How can a helical minibinder grip a surface that mixes greasy side chains, charged groups and exposed loop backbone? Nonpolar atoms gain from being buried, while polar ones need partners to replace the water they lose. This is the problem posed by our site on steroid delta-isomerase from Pseudomonadota.

The target sequence: MPSHEQKVAVVQAYIDAFAKGDPAAVAALFAPGASVEDPVGTGAHVGHDAILAFYTESMKTGAKLKLEGPVRTAGDYAAFAFSVSLAFKDTARIDVIDTFRFNEDGKVVEMRAYFGPNNMQGM

The starting binder: SEEKERKERDKQFAFEAAQKMKIQLRAAKTDEEKLAILRRFAREVKRYEKENNGDPEFIFEMFDFFMGRAGLAEEFKVLKAAFEAL

Structure prediction before any mutation:
Amino acid sequence: MPSHEQKVAVVQAYIDAFAKGDPAAVAALFAPGASVEDPVGTGAHVGHDAILAFYTESMKTGAKLKLEGPVRTAGDYAAFAFSVSLAFKDTARIDVIDTFRFNEDGKVVEMRAYFGPNNMQGM
Amino acid sequence: SEEKERKERDKQFAFEAAQKMKIQLRAAKTDEEKLAILRRFAREVKRYEKENNGDPEFIFEMFDFFMGRAGLAEEFKVLKAAFEAL
């Protein structure tokens, strides 16, 4: 299992990939066959091609992520709160919690994003 | 304000409708089924607009964002065209 520090590094790489607008860098963090559900309740994107496509579309908004507090880790998991700003709407803010589940190699096997309309302001 | 409250209601409606559309569109097996889903949601938006004094321009801005993130940009265009035909 990855250490706390290794899990935090993956979270930071995820945030940095959005800063660079680099969806391939995000997809590289995931294991083959991994799933992304974003937000939860909307169905999972499963496997490399679906995950790459999702983040490619997501980054067209110019989304930038700012970590809001420490990354929490326990067992195979990390959970982190962050805010999203959007390039096309400078008043917009979305408050999100993500969870990552890791495999033994330190790759993400499951990502779930938690937000709803009450977490979206300035749209 | 009245405008702020309307935007919050419209945003909640748009978010919930977009979630349902994503799930239904991903389960659809034919283009005919997808068109039927999109036409039904266009009618639902028209009904919401009438019943709640909703702002369709803002609602479709929200659909553009939610559906675009989901890879449903072409379906968004169909939804908008169906709504405009009502």
């Amino acid at each position: 299992m990855p250490s706390h520090e290794q899990k935090v590094a993956v979270v930071q790489a995820y945030i940095d990939a959005f800063a660079k607008g680099d969806p391939a860098a995000v997809a590289a963090l995931f294991a083959p066959g991994a799933s992304v559900e974003d937000p939860v309740g909307t169905g999972a994107h499963v496997g490399h091609d679906a995950i790459l496509a999702f983040y490619t579309e997501s980054m067209k908004t110019g989304a930038k992520l700012k970590l809001e507090g420490p990354v929490r880790t326990a067992g195979d998991y990390a959970a982190f709160a962050f805010s999203v700003s959007l390039a096309f709407k400078d008043t917009a803010r979305i408050d999100v919690i993500d969870t990552f589940r890791f495999n033994e190699d330190g790759k993400v096997v499951e990502m779930r994003a938690y937000f709803g309309p009450n977490n979206m302001q300035g749209m | 304000s009245e405008e702020k409250e309307r935007k919050e209601r419209d945003k909640q409606f748009a978010f919930e409708a977009a979630q349902k559309m994503k799930i239904q569109l991903r389960a659809a097996k034919t283009d005919e089924e997808k068109l039927a889903i999109l036409r039904r949601f266009a009618r639902e938006v028209k009904r919401y607009e009438k019943e709640n004094n909703g702002d369709p321009e803002f609602i479709f801005e929200m659909f553009d964002f939610f559906m675009g993130r989901a890879g449903l940009a072409e379906e968004f265009k169909v939804l908008k065209a169906a709504f405009e035909a009502l």

All structures and binding outcomes here are computed predictions, not measurements. Each variant is built on the baseline, the best design so far, and compared with it. Replacements are always in the binder, which meets the target through helices 1 and 3.

Consider first E to Q at position 8 and R to K at position 69. On helix 1, E8 grazes target Q121, while on helix 3, R69 forms a salt bridge with target D38. Relative to the baseline, predicted affinity is lowered. Q8 hydrogen-bonds to target N118 and K69 keeps the bridge, but binder K22 and R26 lose hydrogen bonds to target H45 and A44. Preserving charge may not preserve the surrounding fit.

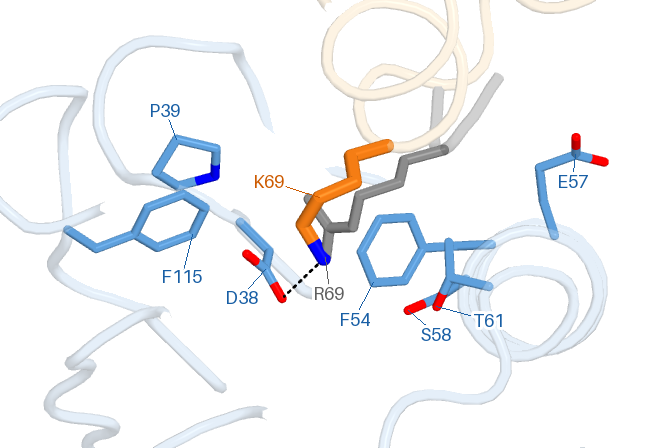
R to K at position 69, with the old side chain gray, the new one orange, and target residues including D38, F54 and F115 blue. Here and below, any dashes link polar atoms that lie close in one sampled model; the text goes by what most predictions agree on, which may be fewer bonds.

Next come K to F at position 11, I to S at 23, R to Y at 26 and R to W at 69. The old residues touch, respectively, target P117 and M120, T42, A44, and D38. With these replacements, the modelled complex seems far more loosely bound. F11 meets target M120 and M123, Y26 meets target H45, and S23 makes little contact. W69 lies against target F54, S58, T61 and A63 but cannot form the salt bridge, one plausible cost among several.

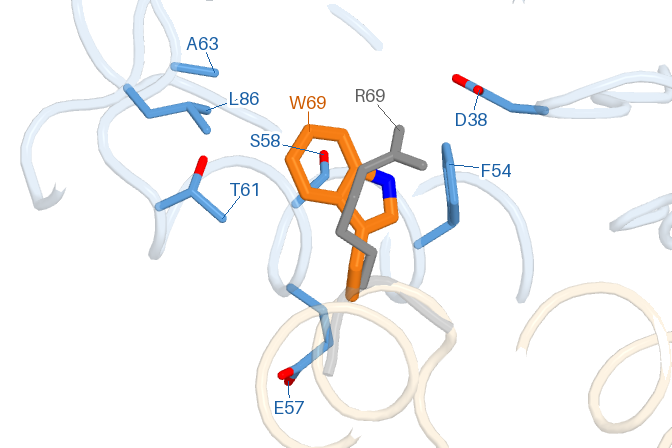
R to W at position 69, with target D38, F54, S58 and T61.

Now take K to A at position 11, where lysine hydrogen-bonds to the target backbone at P117 and M120. I'd call this neutral for predicted binding, so the baseline stands. A11 still touches target P117, and the pose shifts. Those hydrogen bonds appear dispensable, perhaps because new packing elsewhere compensates.

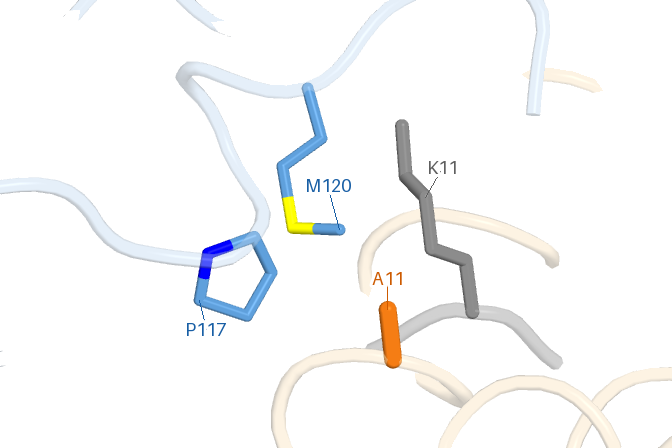
K to A at position 11, with target P117 and M120.

Another variant combines E to D at position 8, Q to Y at 12, F to L at 58 and M to W at 62. Q12 contacts target P117 and N118, M62 rests on target M123, and E8 and F58 skim the surface. The variant shows essentially unchanged predicted binding. Y12 reproduces glutamine's contacts, W62 adds target M120, and D8 and L58 remain peripheral, suggesting that the interface is largely preserved.

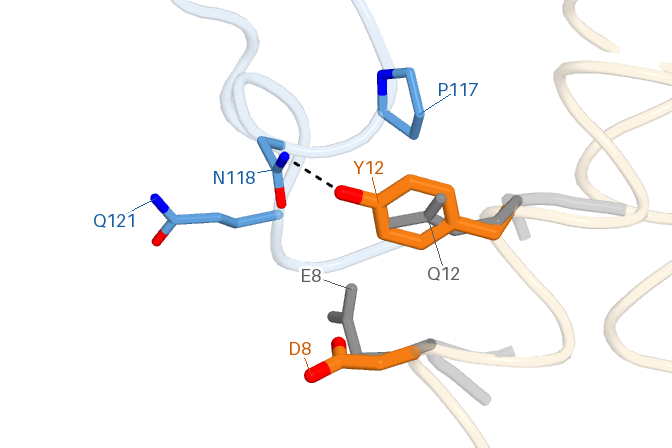
Q to Y at position 12 and E to D at position 8, with target P117, N118 and Q121.

Consider E to L at position 8 with F to K at position 15. E8 is peripheral, while F15 nestles against target P39, F115, G116 and P117. Predicted affinity is sharply lowered, and no reliable bound structure emerges. Placing a charge against that nonpolar patch is a likely cause, although the two replacements are not separated.

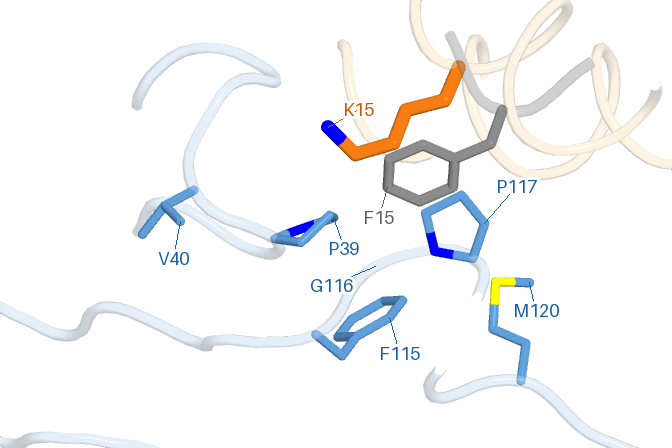
F to K at position 15, with target P39, F115, G116 and P117.

We turn to F to L at position 15, Q to L at 19, F to V at 65 and R to H at 69. F15 and R69 have the partners just described, Q19 touches target T42, and F65 sits among target T61, L86, F88, I94 and M123. With this set, the complex is predicted to be much more loosely bound, and its geometry is too uncertain to assign contacts. Shrinking two aromatics while removing arginine probably sacrifices too much interface.

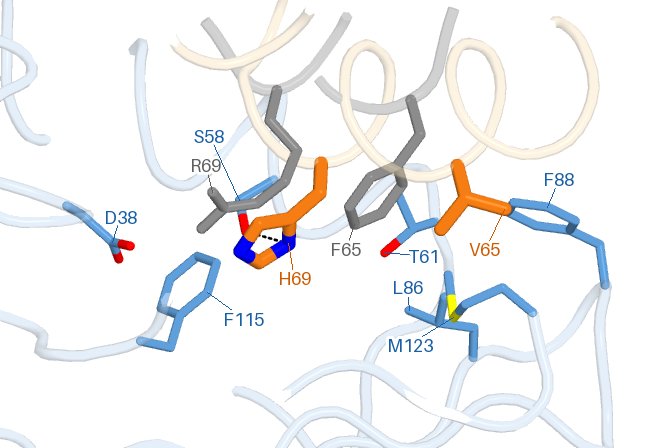
F to V at position 65 and R to H at position 69, with target D38, L86, F88 and M123.

Take F to Y at position 58, where the helix 3 phenylalanine only brushes target M123. I'd call this a winner for predicted binding, and Y58 enters the baseline. Tyrosine adds a hydroxyl yet touches target M123 just as lightly, so the contacts do not explain the gain.

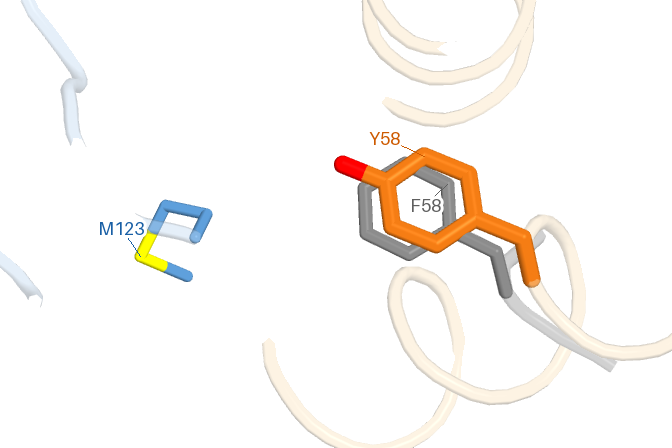
F to Y at position 58, with target M123.

Now combine K to E at position 11, E to L at 61, F to A at 65 and F to L at 66. K11 bonds to target backbone, E61 has no lasting partner, F65 occupies the patch around target F88, and F66 touches target M120. This variant shows far poorer predicted binding, with no trustworthy placement of the binder. Lost aromatic packing is a reasonable suspect, though the charge reversal at position 11 could contribute.

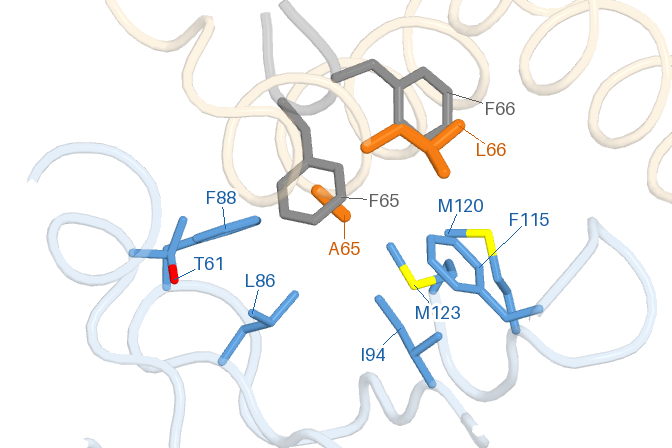
F to A at position 65 and F to L at position 66, with target L86, F88, I94 and M120.

Consider R to K at position 69 alone, changing the partner of target D38. Predicted affinity is greatly lowered. K69 retains the salt bridge and touches target F115, while binder K22 loses a hydrogen bond to target T42. Positive charge appears insufficient: arginine's longer reach and flat guanidinium group, with several hydrogen-bond donors, may fit in a way lysine cannot.

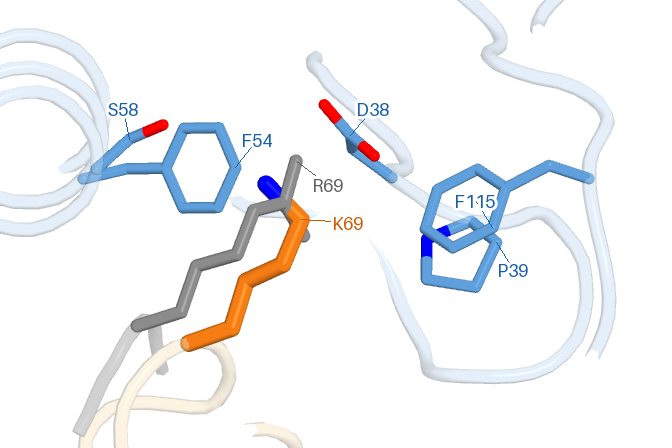
R to K at position 69, with target D38, F54, S58 and F115.

Next, pair R to H at position 69 with G to Y at position 71. R69 bridges to target D38, and G71, in a binder loop, grazes target E57. With this pair, the modelled complex seems much more loosely bound. H69 touches target F88 instead, Y71 leans on target E57, and binder K22 loses hydrogen bonds to target T42 and H45. Histidine, short and mostly neutral, probably partners the aspartate poorly.

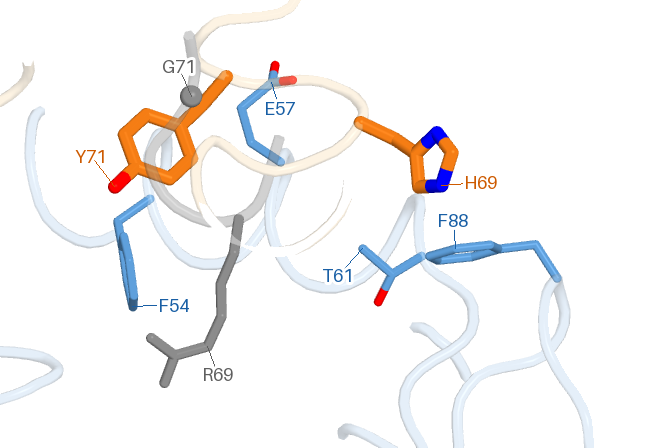
R to H at position 69 and G to Y at position 71, with the old binder laid onto the new pose near target F54, E57 and F88.

Take Q to T at position 12 and E to Y at position 61. In the current baseline, Q12 rests on target P117 and E61 lacks a steady contact. I'd call the pair a predicted winner, and both carry forward. T12 keeps the proline contact, while Y61 lies against target F88 and M123 and hydrogen-bonds to the latter's backbone. Binder R69 also gains a bond to the backbone of target D38. The tyrosine's contacts may help, but neither replacement is isolated.

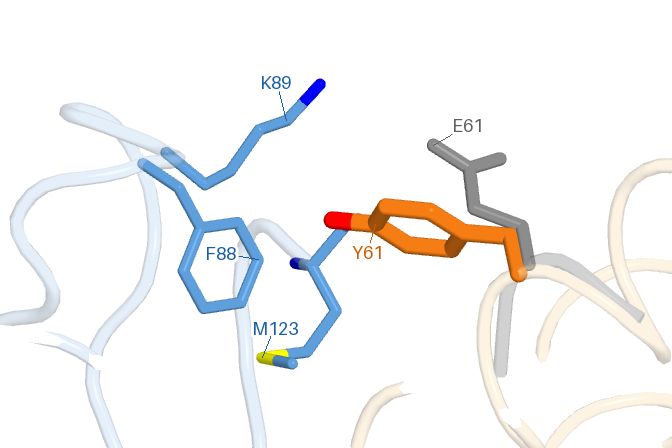
E to Y at position 61, with target F88, K89 and M123.

Now try I to V at position 23, where isoleucine at this stage only skims target G41 and T42. The variant shows about the same predicted binding, so I23 stays. V23 settles against target T42, while binder K22 gains a hydrogen bond to target backbone and binder Q19 and R69 each lose one. These changes may roughly cancel.

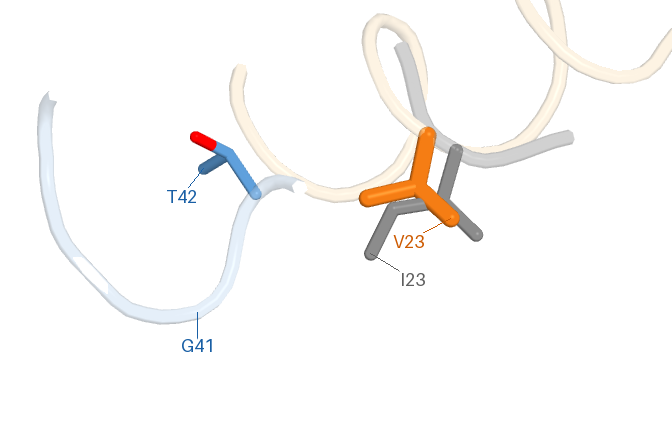
I to V at position 23, with target G41 and T42.

Consider A to M at position 18, K to L at 22, R to K at 26 and Y back to E at 61. A18 has no steady partner, K22 hydrogen-bonds to target T42 and H45, R26 bonds to the backbone of target A44, and Y61 touches target F88 and M123. Predicted affinity is raised, and all four join the baseline. M18 and L22 press against target T42, K26 meets target G43, and E61 now forms a salt bridge with target K89. Nonpolar cover may suit the T42 loop better than hydrogen bonds that compete with water, but the credit belongs to the set.

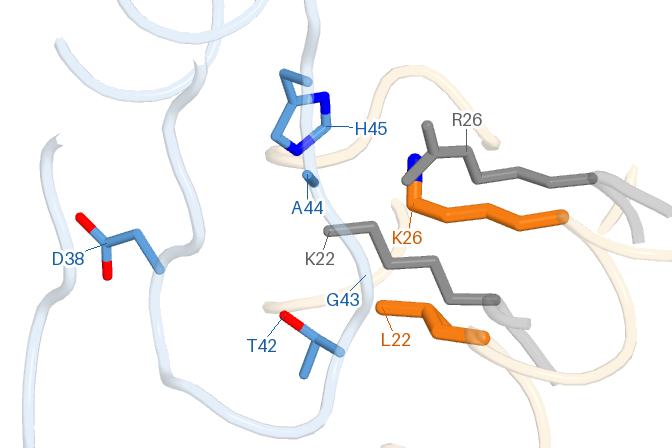
K to L at position 22 and R to K at position 26, with target T42, G43, A44 and H45.

Next is T to M at position 12, where threonine touches target P117. With methionine, the modelled complex seems just as tightly bound, and T12 stays. M12 also reaches target N118, but the extra contact apparently adds little.

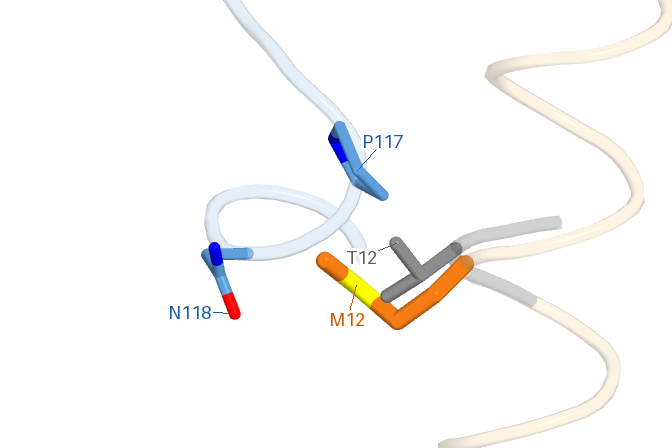
T to M at position 12, with target P117 and N118.

Take K to T at position 26, where lysine rests on target G43. I'd call this neutral for predicted binding, and K26 remains. The shorter threonine has no persistent target contact, suggesting that this edge of the interface contributes little.

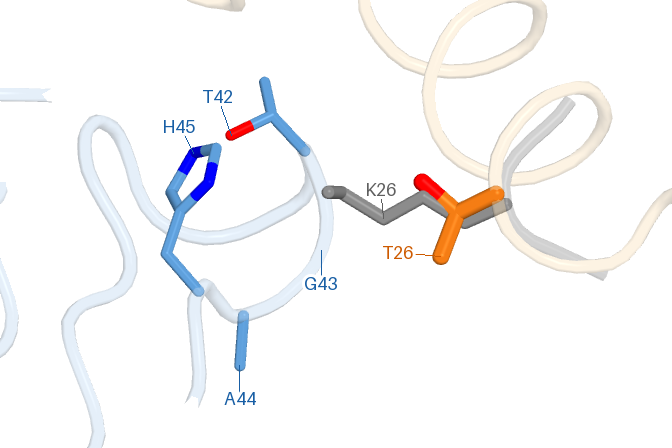
K to T at position 26, with target T42, G43, A44 and H45.

Now pair E to W at position 61 with R to N at position 69. E61 bridges to target K89, while R69 bridges to target D38, lies against target F54 and S58, and hydrogen-bonds to that serine. This variant shows poorer predicted binding. W61 meets target F88 and M123, N69 keeps only packing against target S58, and binder M62 loses target M123. The new aromatic contact probably cannot repay the loss of both salt bridges.

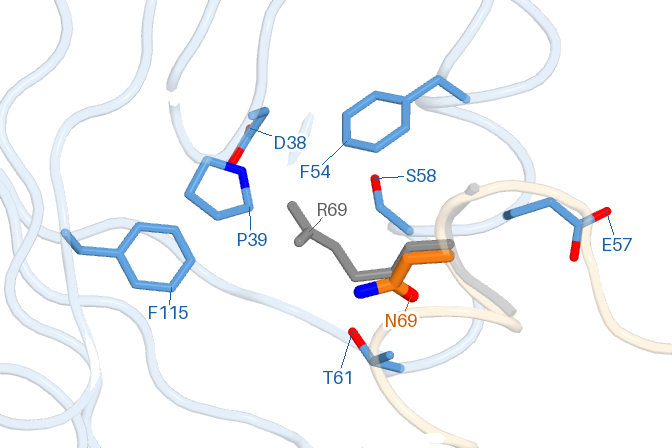
R to N at position 69, with target D38, F54 and S58.

The best design overall carries Q to T at position 12, A to M at 18, K to L at 22, R to K at 26 and F to Y at 58. It is predicted to bind far better than the start, with a confidently modelled interface.

Its sequence: SEEKERKERDKTFAFEAMQKMLIQLKAAKTDEEKLAILRRFAREVKRYEKENNGDPEYIFEMFDFFMGRAGLAEEFKVLKAAFEAL

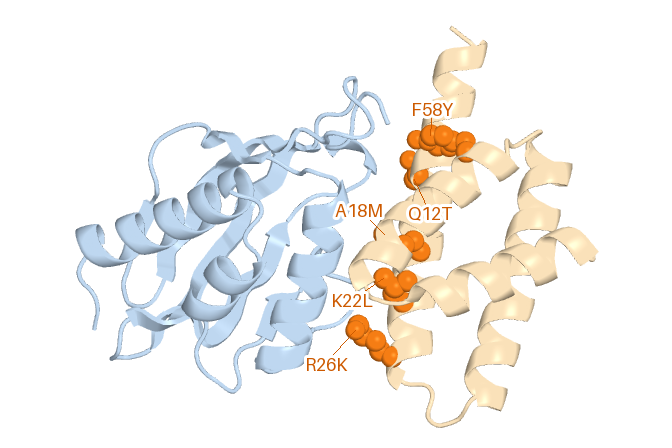
The whole final complex, with the target pale blue, the binder pale orange, and side chains that differ from the start as orange spheres.

What does this target want? The predictions favor arginine at binder position 69, facing target D38: every variant replacing it fares worse, even lysine alone. They also favor phenylalanine at position 15, against target P39, F115 and P117, and at position 65, against target L86, F88 and I94, although that evidence comes from combined replacements. Binder M62 and F66 extend this nonpolar surface over target M120.

Around that core, the predictions favor binder M18 and L22 on target T42, as a set with K26 and with E61 opposite target K89. Tyrosine is preferred at position 58 for reasons the contacts leave open. Positions 11, 12, 23 and 26 tolerate the single replacements tried. Avoid shrinking the central aromatics, putting charge in their place, or treating lysine as interchangeable with arginine opposite target D38.